# A nanobody against a SoFic-like C-terminal domain

The surface covered by this nanobody is mostly helical, with an adjoining loop and the edge of a strand, and it mixes charged, polar and hydrophobic side chains. It belongs to an adenylyltransferase SoFic-like C-terminal domain-containing protein from Bacteroidota.

Target sequence: MVYDRTKPHLTNQLITDILNQMDSTIEYAKTRIKWYTKEVNELLFSQPYIKPKLLGKTLQVTFRTTLTKYFSELTDAGILISEKEGKEVFYINEDLIRILES

Starting nanobody: QVQLQESGGGLVQAGGSLRLSCAASGRDTSTYSMGWFRQAPGKEREFVAAINGSGGSTNYADSVKGRFTISRDNAKNTVYLQMNSLKPEDTAVYYCAASHLFSLRGNADYWGQGTQVTVSS

In silico complex, binder last:
């Protein structure tokens, strides 16, 4: 099989690095964020950009003020960063992006 | 619990090279991401380079890409920063950091005391 050089590759090394970072992150987050679960950790490492709706679905939370507080806890802990693109705010798992770009 | 000790700083001419070491003690750090930050007088501390626990992934600030190389030896609990083609703008106190998080954006769990690097023109 020939890998397509125009698309991202997930090598065994990248998969191992992602899994190791997931393990490190959940151990870090469990002591700092009461509502952080294994399911949240899997969500944050399933994609580099995290939509508020997906976190709300995972935690069964519908109020925007509660979701804003949860994202603030994640950014204060350094697990996510926020970036503004015009009027939109995006939440980014920078650790995942860095692993994928290495 | 984790103590980080930098070494290898000093005075070097522009265009020269220097190798920093950071020895960790207190516990095994092979599962931590480790890295380097620097702070020049009057400036905020800035990220330089990071390496994940396995050594399989690295990242660098744009200002040092192609000149600096981070590496680690987990048997020695030590991380290295090879700094080549040094510029006066690289003058700073260099801090070793260890974290559960790979990004190391000032969220590191442990910090060293720093080692001075001075690049003269």

Residues are numbered sequentially along each chain, without an antibody numbering scheme. All structures and verdicts on binding are computed, and none is measured. Each design changes the reference, the best nanobody so far, which is initially the starting sequence.

## p.Ser103Ala + p.Arg105Phe

In the binder's CDR3, Ser103 hydrogen-bonds to target Asp95 through both backbone and side chain. Binder Arg105 forms a salt bridge with target Glu94, close to the like-charged Arg98.

The pair is predicted to impair binding and is dropped. No reliable complex emerges. Both changes remove polar partners for acidic residues, but their effects cannot be separated.

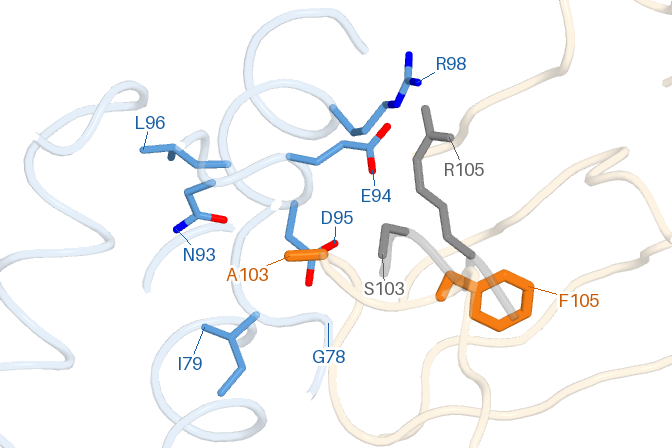
The p.Ser103Ala + p.Arg105Phe variant laid onto the earlier pose near target Glu94, Asp95 and Arg98, with old side chains gray, new ones orange and target residues blue. These views use one predicted model apiece and draw its polar contacts as dashes; a bond that most other predictions lack is treated as absent in the text.

## p.Phe102Ala

Binder Phe102, in CDR3, rests against target Asp95, Arg98 and Ile99, and its backbone hydrogen-bonds to Asp95.

Predicted affinity decreases sharply, so the reference stands. The binding mode becomes uncertain, probably because a methyl group cannot fill the space the ring occupies.

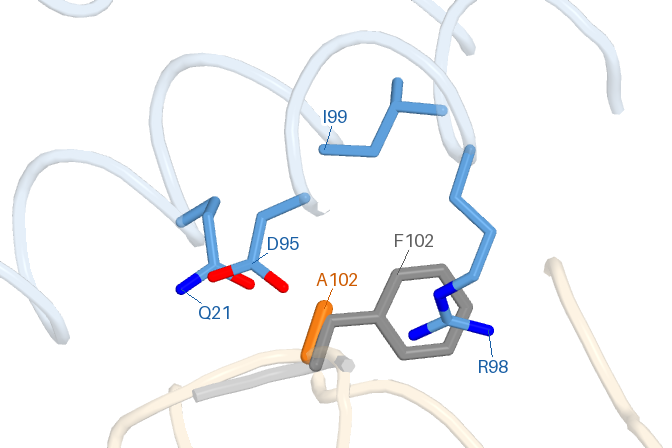
The p.Phe102Ala change beside target Asp95, Arg98 and Ile99.

## p.Gly56Leu + p.Phe102Ile

Binder Gly56, in CDR2, only grazes target Gln13 and Asp17. It is changed together with Phe102, the ring lying against target Asp95, Arg98 and Ile99.

Predicted binding is essentially unchanged, and neither change is kept. Leu56 meets target Gln13, while Ile102 preserves the ring's contacts and adds target Gln21. A bulky aliphatic group may substitute for the ring, although a gain at one position could mask a loss at the other.

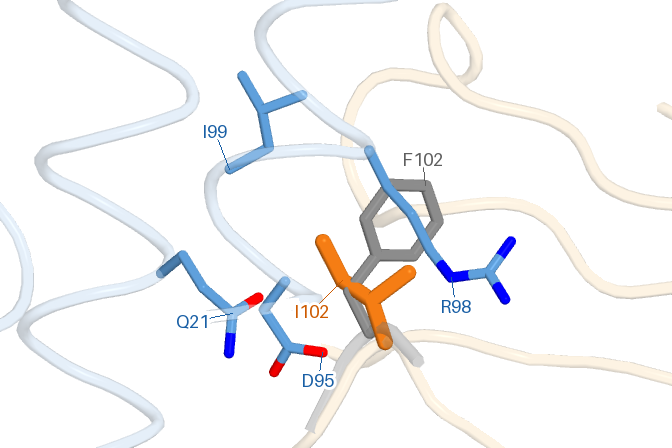
The p.Phe102Ile change among target Gln21, Asp95, Arg98 and Ile99.

## p.Leu101Tyr + p.Asp109Leu

In CDR3, binder Leu101 nestles against target Tyr28 and Gly78, and binder Asp109 pairs with target Arg32.

This design is predicted to diminish binding greatly and is discarded. It has no dependable placement on the target. Crowding at position 101, loss of the salt bridge, or both could be responsible.

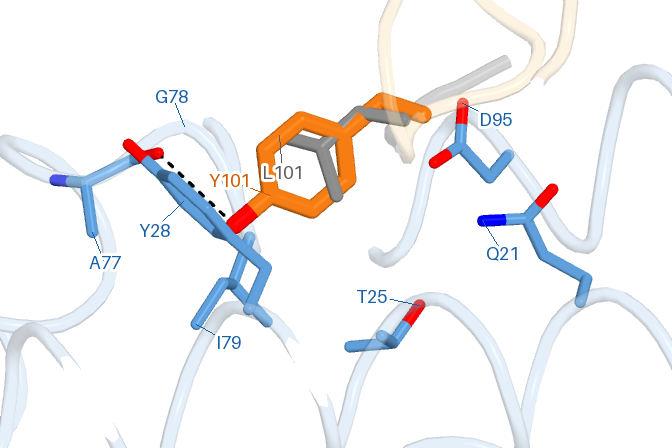
The p.Leu101Tyr change near target Tyr28, Gly78 and Ile79.

## p.Leu101Tyr

Here binder Leu101, the neighbor of target Tyr28 and Gly78, is changed alone.

Again predicted affinity falls steeply, and the reference stays. The complex is unresolved even with Asp109 intact, so tyrosine is sufficient for the loss. Its long, polar-tipped ring probably fits poorly in a space suited to leucine.

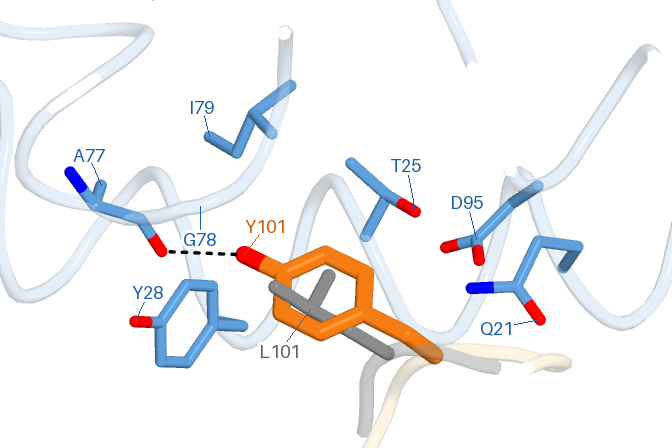
The p.Leu101Tyr change with target Thr25, Tyr28, Gly78 and Ile79.

## p.Gly56Arg

Binder Gly56 has no side chain to offer nearby target Gln13 and Asp17.

Arginine is predicted to boost binding strongly, and this design becomes the reference. Arg56 lies along target Gln13 and forms a salt bridge with Asp17, so reach combined with positive charge is the likely benefit. Elsewhere, binder Asn59 gains a hydrogen bond to target Arg98, and binder Leu101 reaches target Thr25.

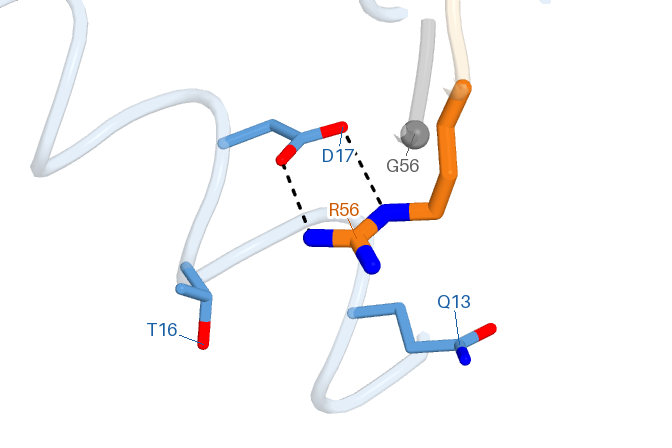
The p.Gly56Arg change beside target Gln13, Thr16 and Asp17.

## p.Asn52Tyr + p.Phe102Val

Binder Asn52, in CDR2, hydrogen-bonds to target Asp17. Binder Phe102 now leans on target Asp95 and Arg98.

A large decrease in predicted affinity follows, and both changes are rejected. The modelled pose is too uncertain to interpret. Tyrosine may be too large for asparagine's bonding geometry, or valine too small to replace the ring.

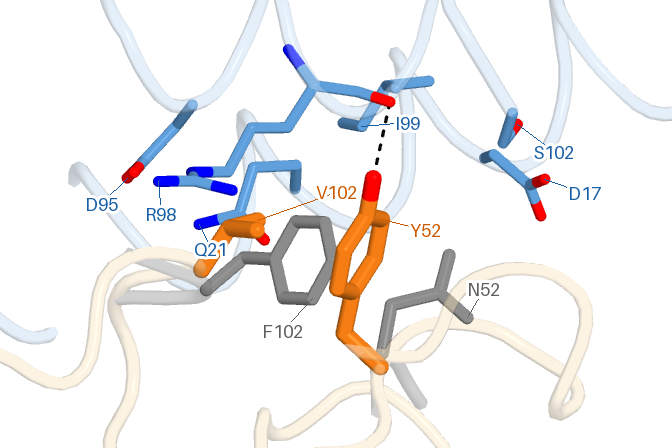
The p.Asn52Tyr + p.Phe102Val changes near target Asp17, Asp95 and Arg98.

## p.Ser54Asp + p.Phe102Asn

Binder Ser54, also in CDR2, hydrogen-bonds to target Asp17, while Phe102 covers part of target Asp95 and Arg98.

Together the changes are predicted to impair binding severely, leaving the reference in place. No convincing arrangement is found. Asp54 would bring a negative charge toward target Asp17, and Asn102 would give up hydrophobic bulk. Either could account for the loss.

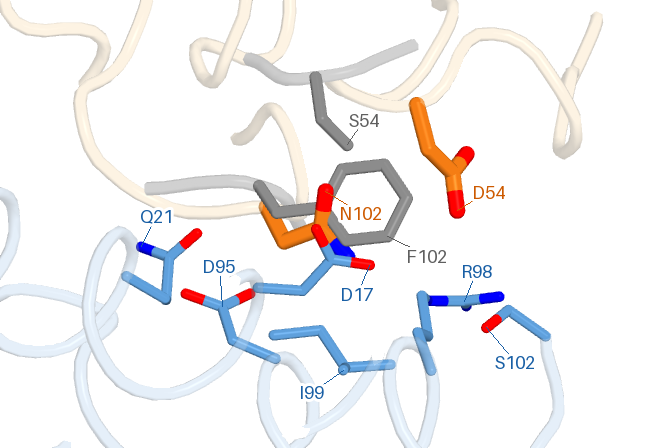
The p.Ser54Asp + p.Phe102Asn changes near target Asp17, Asp95 and Arg98.

## p.Ser57Val + p.Ser103Asn

Binder Ser57, in CDR2, hydrogen-bonds to Ser102 at the target's C-terminus. Binder Ser103 bonds to target Asp95.

Predicted affinity increases, and both changes enter the reference. Val57 trades the hydrogen bond for close contact with target Arg98, Ile99 and Ser102. Asn103 keeps the bonds to target Asp95, settles against it and also bonds to the backbone of target Gly78. Nonpolar contact and longer polar reach are both plausible contributors, and neither is tested alone.

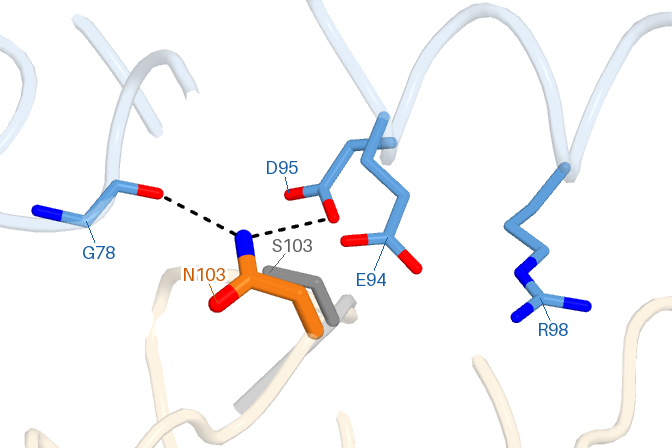
The p.Ser103Asn change among target Gly78, Glu94 and Asp95.

## p.Ser54Thr

This change adds a methyl group to binder Ser54, which hydrogen-bonds to target Asp17.

Predicted binding holds level, so serine remains. Thr54 keeps the bond and touches target Thr16, Asp17 and Asn20. In CDR1, binder Arg27 pairs with target Glu27, and binder Ser30 and Thr31 meet target Asn20. Why these additions bring no advantage is unclear.

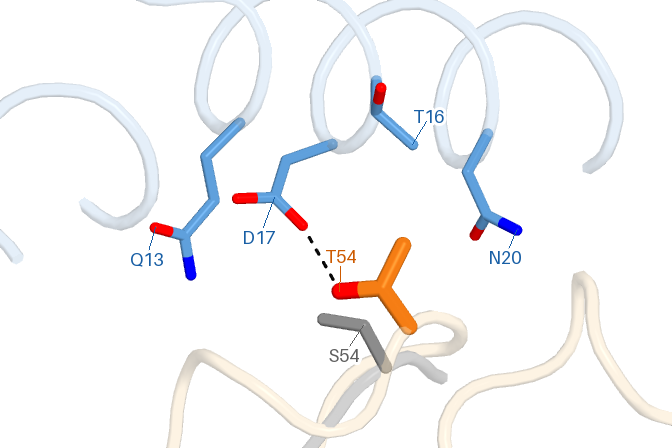
The p.Ser54Thr change beside target Thr16, Asp17 and Asn20.

## p.Asn59Asp

Binder Asn59, in CDR2, hydrogen-bonds to target Arg98.

The change is predicted to diminish binding and is not adopted. Asp59 does form a salt bridge with target Arg98, but binder Asn103 loses its side-chain bond and close fit to target Asp95. That loss, or the cost of stripping water from a carboxylate, may outweigh the new charge pair.

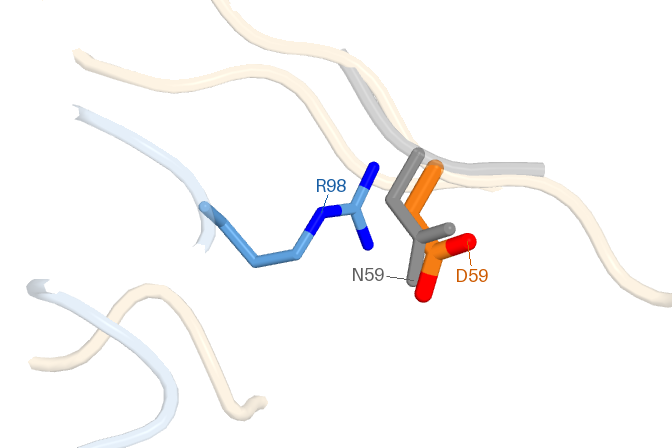
The p.Asn59Asp change facing target Arg98.

## p.Asn107Ala

Binder Asn107, in CDR3, has no persistent contact with the target.

With alanine, predicted affinity stays about the same, as does the reference. Ala107 merely brushes target Tyr28, suggesting a position at the margin of the interface.

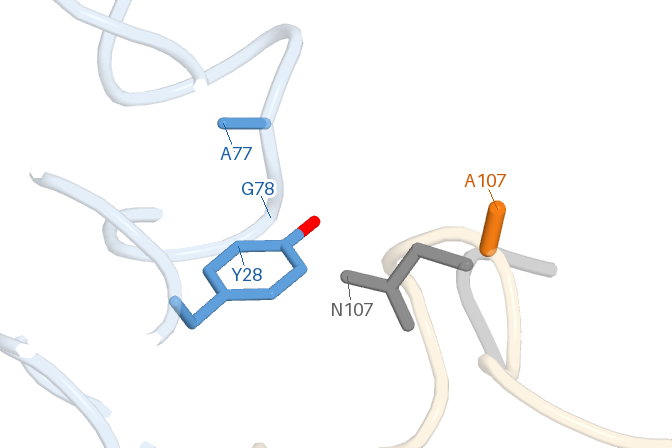
The p.Asn107Ala change near target Tyr28, Ala77 and Gly78.

## p.Ser30Gly + p.Ser54Arg

Binder Ser30, in CDR1, makes no lasting target contact, whereas Ser54 hydrogen-bonds to target Asp17.

This combination is predicted to improve binding and becomes the reference. Gly30 likewise makes no steady contact. Arg54 forms a salt bridge with target Asp17, lies against Thr16 and hydrogen-bonds to both backbone and side chain of Gln13. These contacts point to arginine, though the pair alone cannot establish its share.

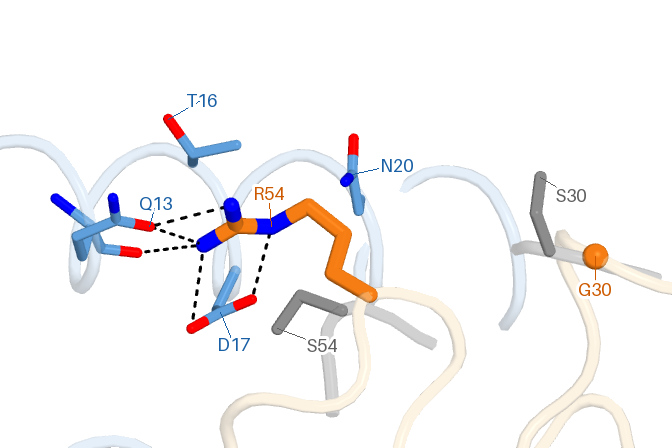
The p.Ser30Gly + p.Ser54Arg changes with target Gln13, Thr16 and Asp17.

## p.Arg54Thr

Binder Arg54, which spans target Gln13, Thr16 and Asp17, is replaced while Gly30 is retained.

Predicted affinity decreases, so arginine stays. Thr54 hydrogen-bonds to target Asp17 and touches Asn20, but loses the salt bridge and the bonds to Gln13. This isolates a contribution from Arg54, probably through its charge and length.

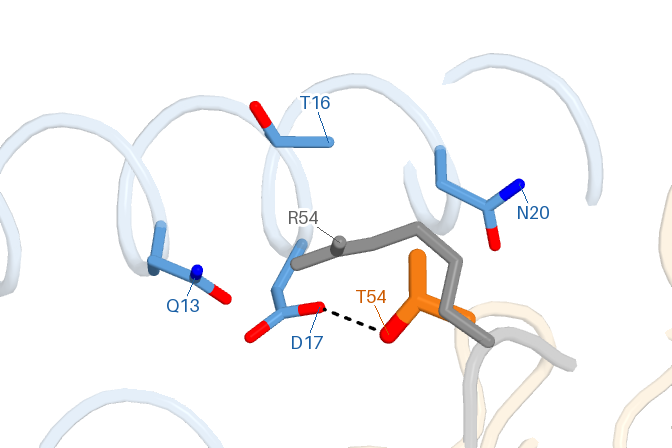
The p.Arg54Thr change among target Gln13, Thr16, Asp17 and Asn20.

## p.Tyr32Phe + p.Arg54Thr

Binder Tyr32, in CDR1, has no stable target partner. It is changed along with Arg54, which holds target Gln13 and Asp17.

The pair is predicted to impair binding and is set aside. Phe32 gains no contact, and Thr54 again engages target Asp17 and Asn20. The result resembles that of p.Arg54Thr alone, suggesting little effect from removing the tyrosine hydroxyl.

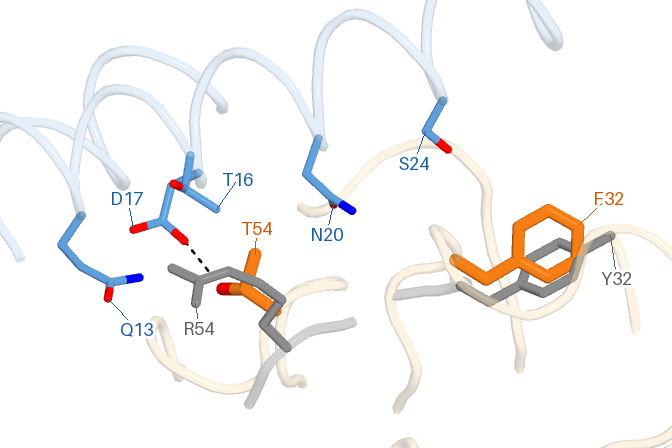
The p.Tyr32Phe + p.Arg54Thr changes with target Gln13, Asp17, Asn20 and Ser24.

## p.Asn107His

An imidazole ring replaces the amide of binder Asn107, which lacks a regular target contact.

No appreciable shift in binding is predicted, and asparagine is retained. His107 rests against target Ala77 and Gly78. Since alanine is also neutral, this position seems to tolerate variety without rewarding extra contact.

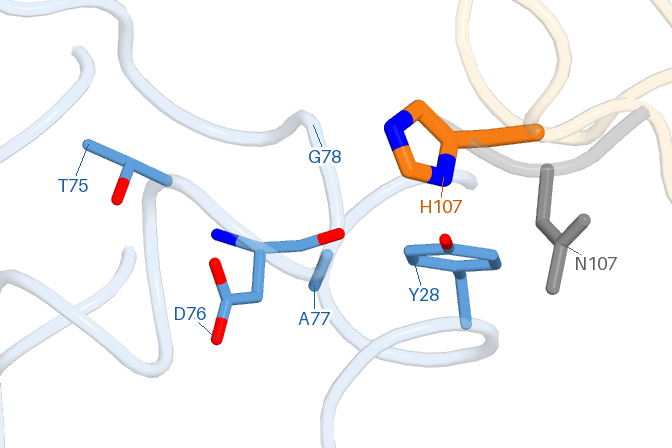
The p.Asn107His change beside target Ala77 and Gly78.

## p.Leu101Ser

In the current reference, binder Leu101 sits among target Thr25, Tyr28, Gly78 and Ile79.

Serine is predicted to diminish binding greatly and is rejected. Ser101 hydrogen-bonds to target Asp95, but leucine's contacts disappear, as does the salt bridge from binder Asp109 to target Arg32. Taken with the tyrosine result, this suggests a site that needs both hydrophobicity and a particular size.

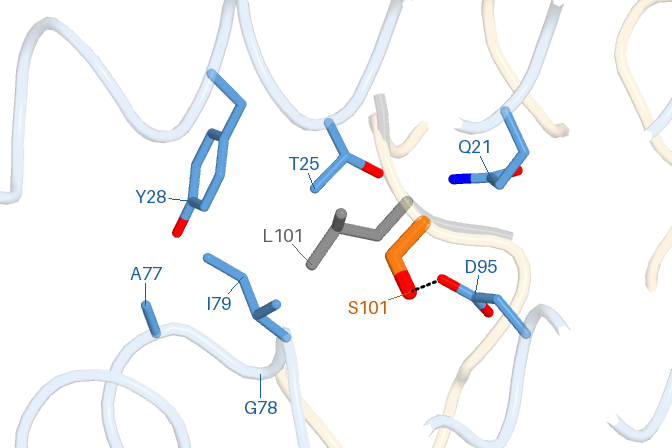
The p.Leu101Ser change among target Thr25, Tyr28, Ile79 and Asp95.

## The resulting nanobody

The best design overall carries p.Ser30Gly + p.Ser54Arg + p.Gly56Arg + p.Ser57Val + p.Ser103Asn. Its interface is confidently modelled, and its predicted affinity is far above that of the starting nanobody.

Final sequence: QVQLQESGGGLVQAGGSLRLSCAASGRDTGTYSMGWFRQAPGKEREFVAAINGRGRVTNYADSVKGRFTISRDNAKNTVYLQMNSLKPEDTAVYYCAASHLFNLRGNADYWGQGTQVTVSS

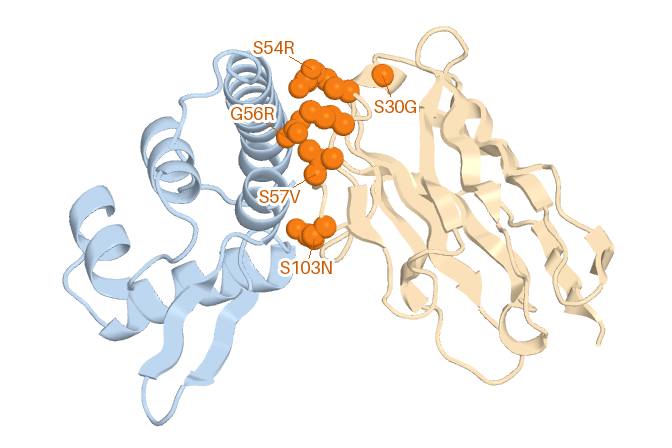
The whole final complex, with the target pale blue, the binder pale orange and side chains that differ from the start as orange spheres.

## What this target asks of a binder

The predictions favor long, positive side chains facing target Gln13 and Asp17. Binder Arg54 and Arg56 supply them, alongside a hydrogen bond from Asn52 to Asp17.

In CDR3, they favor leucine at binder position 101, against target Thr25, Tyr28, Gly78 and Ile79, and hydrophobic bulk at 102, against target Asp95 and Arg98. Phenylalanine serves there, and isoleucine may. Binder Val57 near target Ile99 and Asn103 between target Gly78 and Asp95 are favored as a pair. The modelled interface also retains binder His100 against target Tyr28, and salt bridges from binder Arg105 to target Glu94 and from binder Asp109 to target Arg32, although none is tested alone.

The predictions argue against tyrosine or serine at binder position 101, alanine at 102 and aspartate in place of the neutral Asn59. Position 107 appears to offer little, a reminder that an added contact need not raise predicted affinity.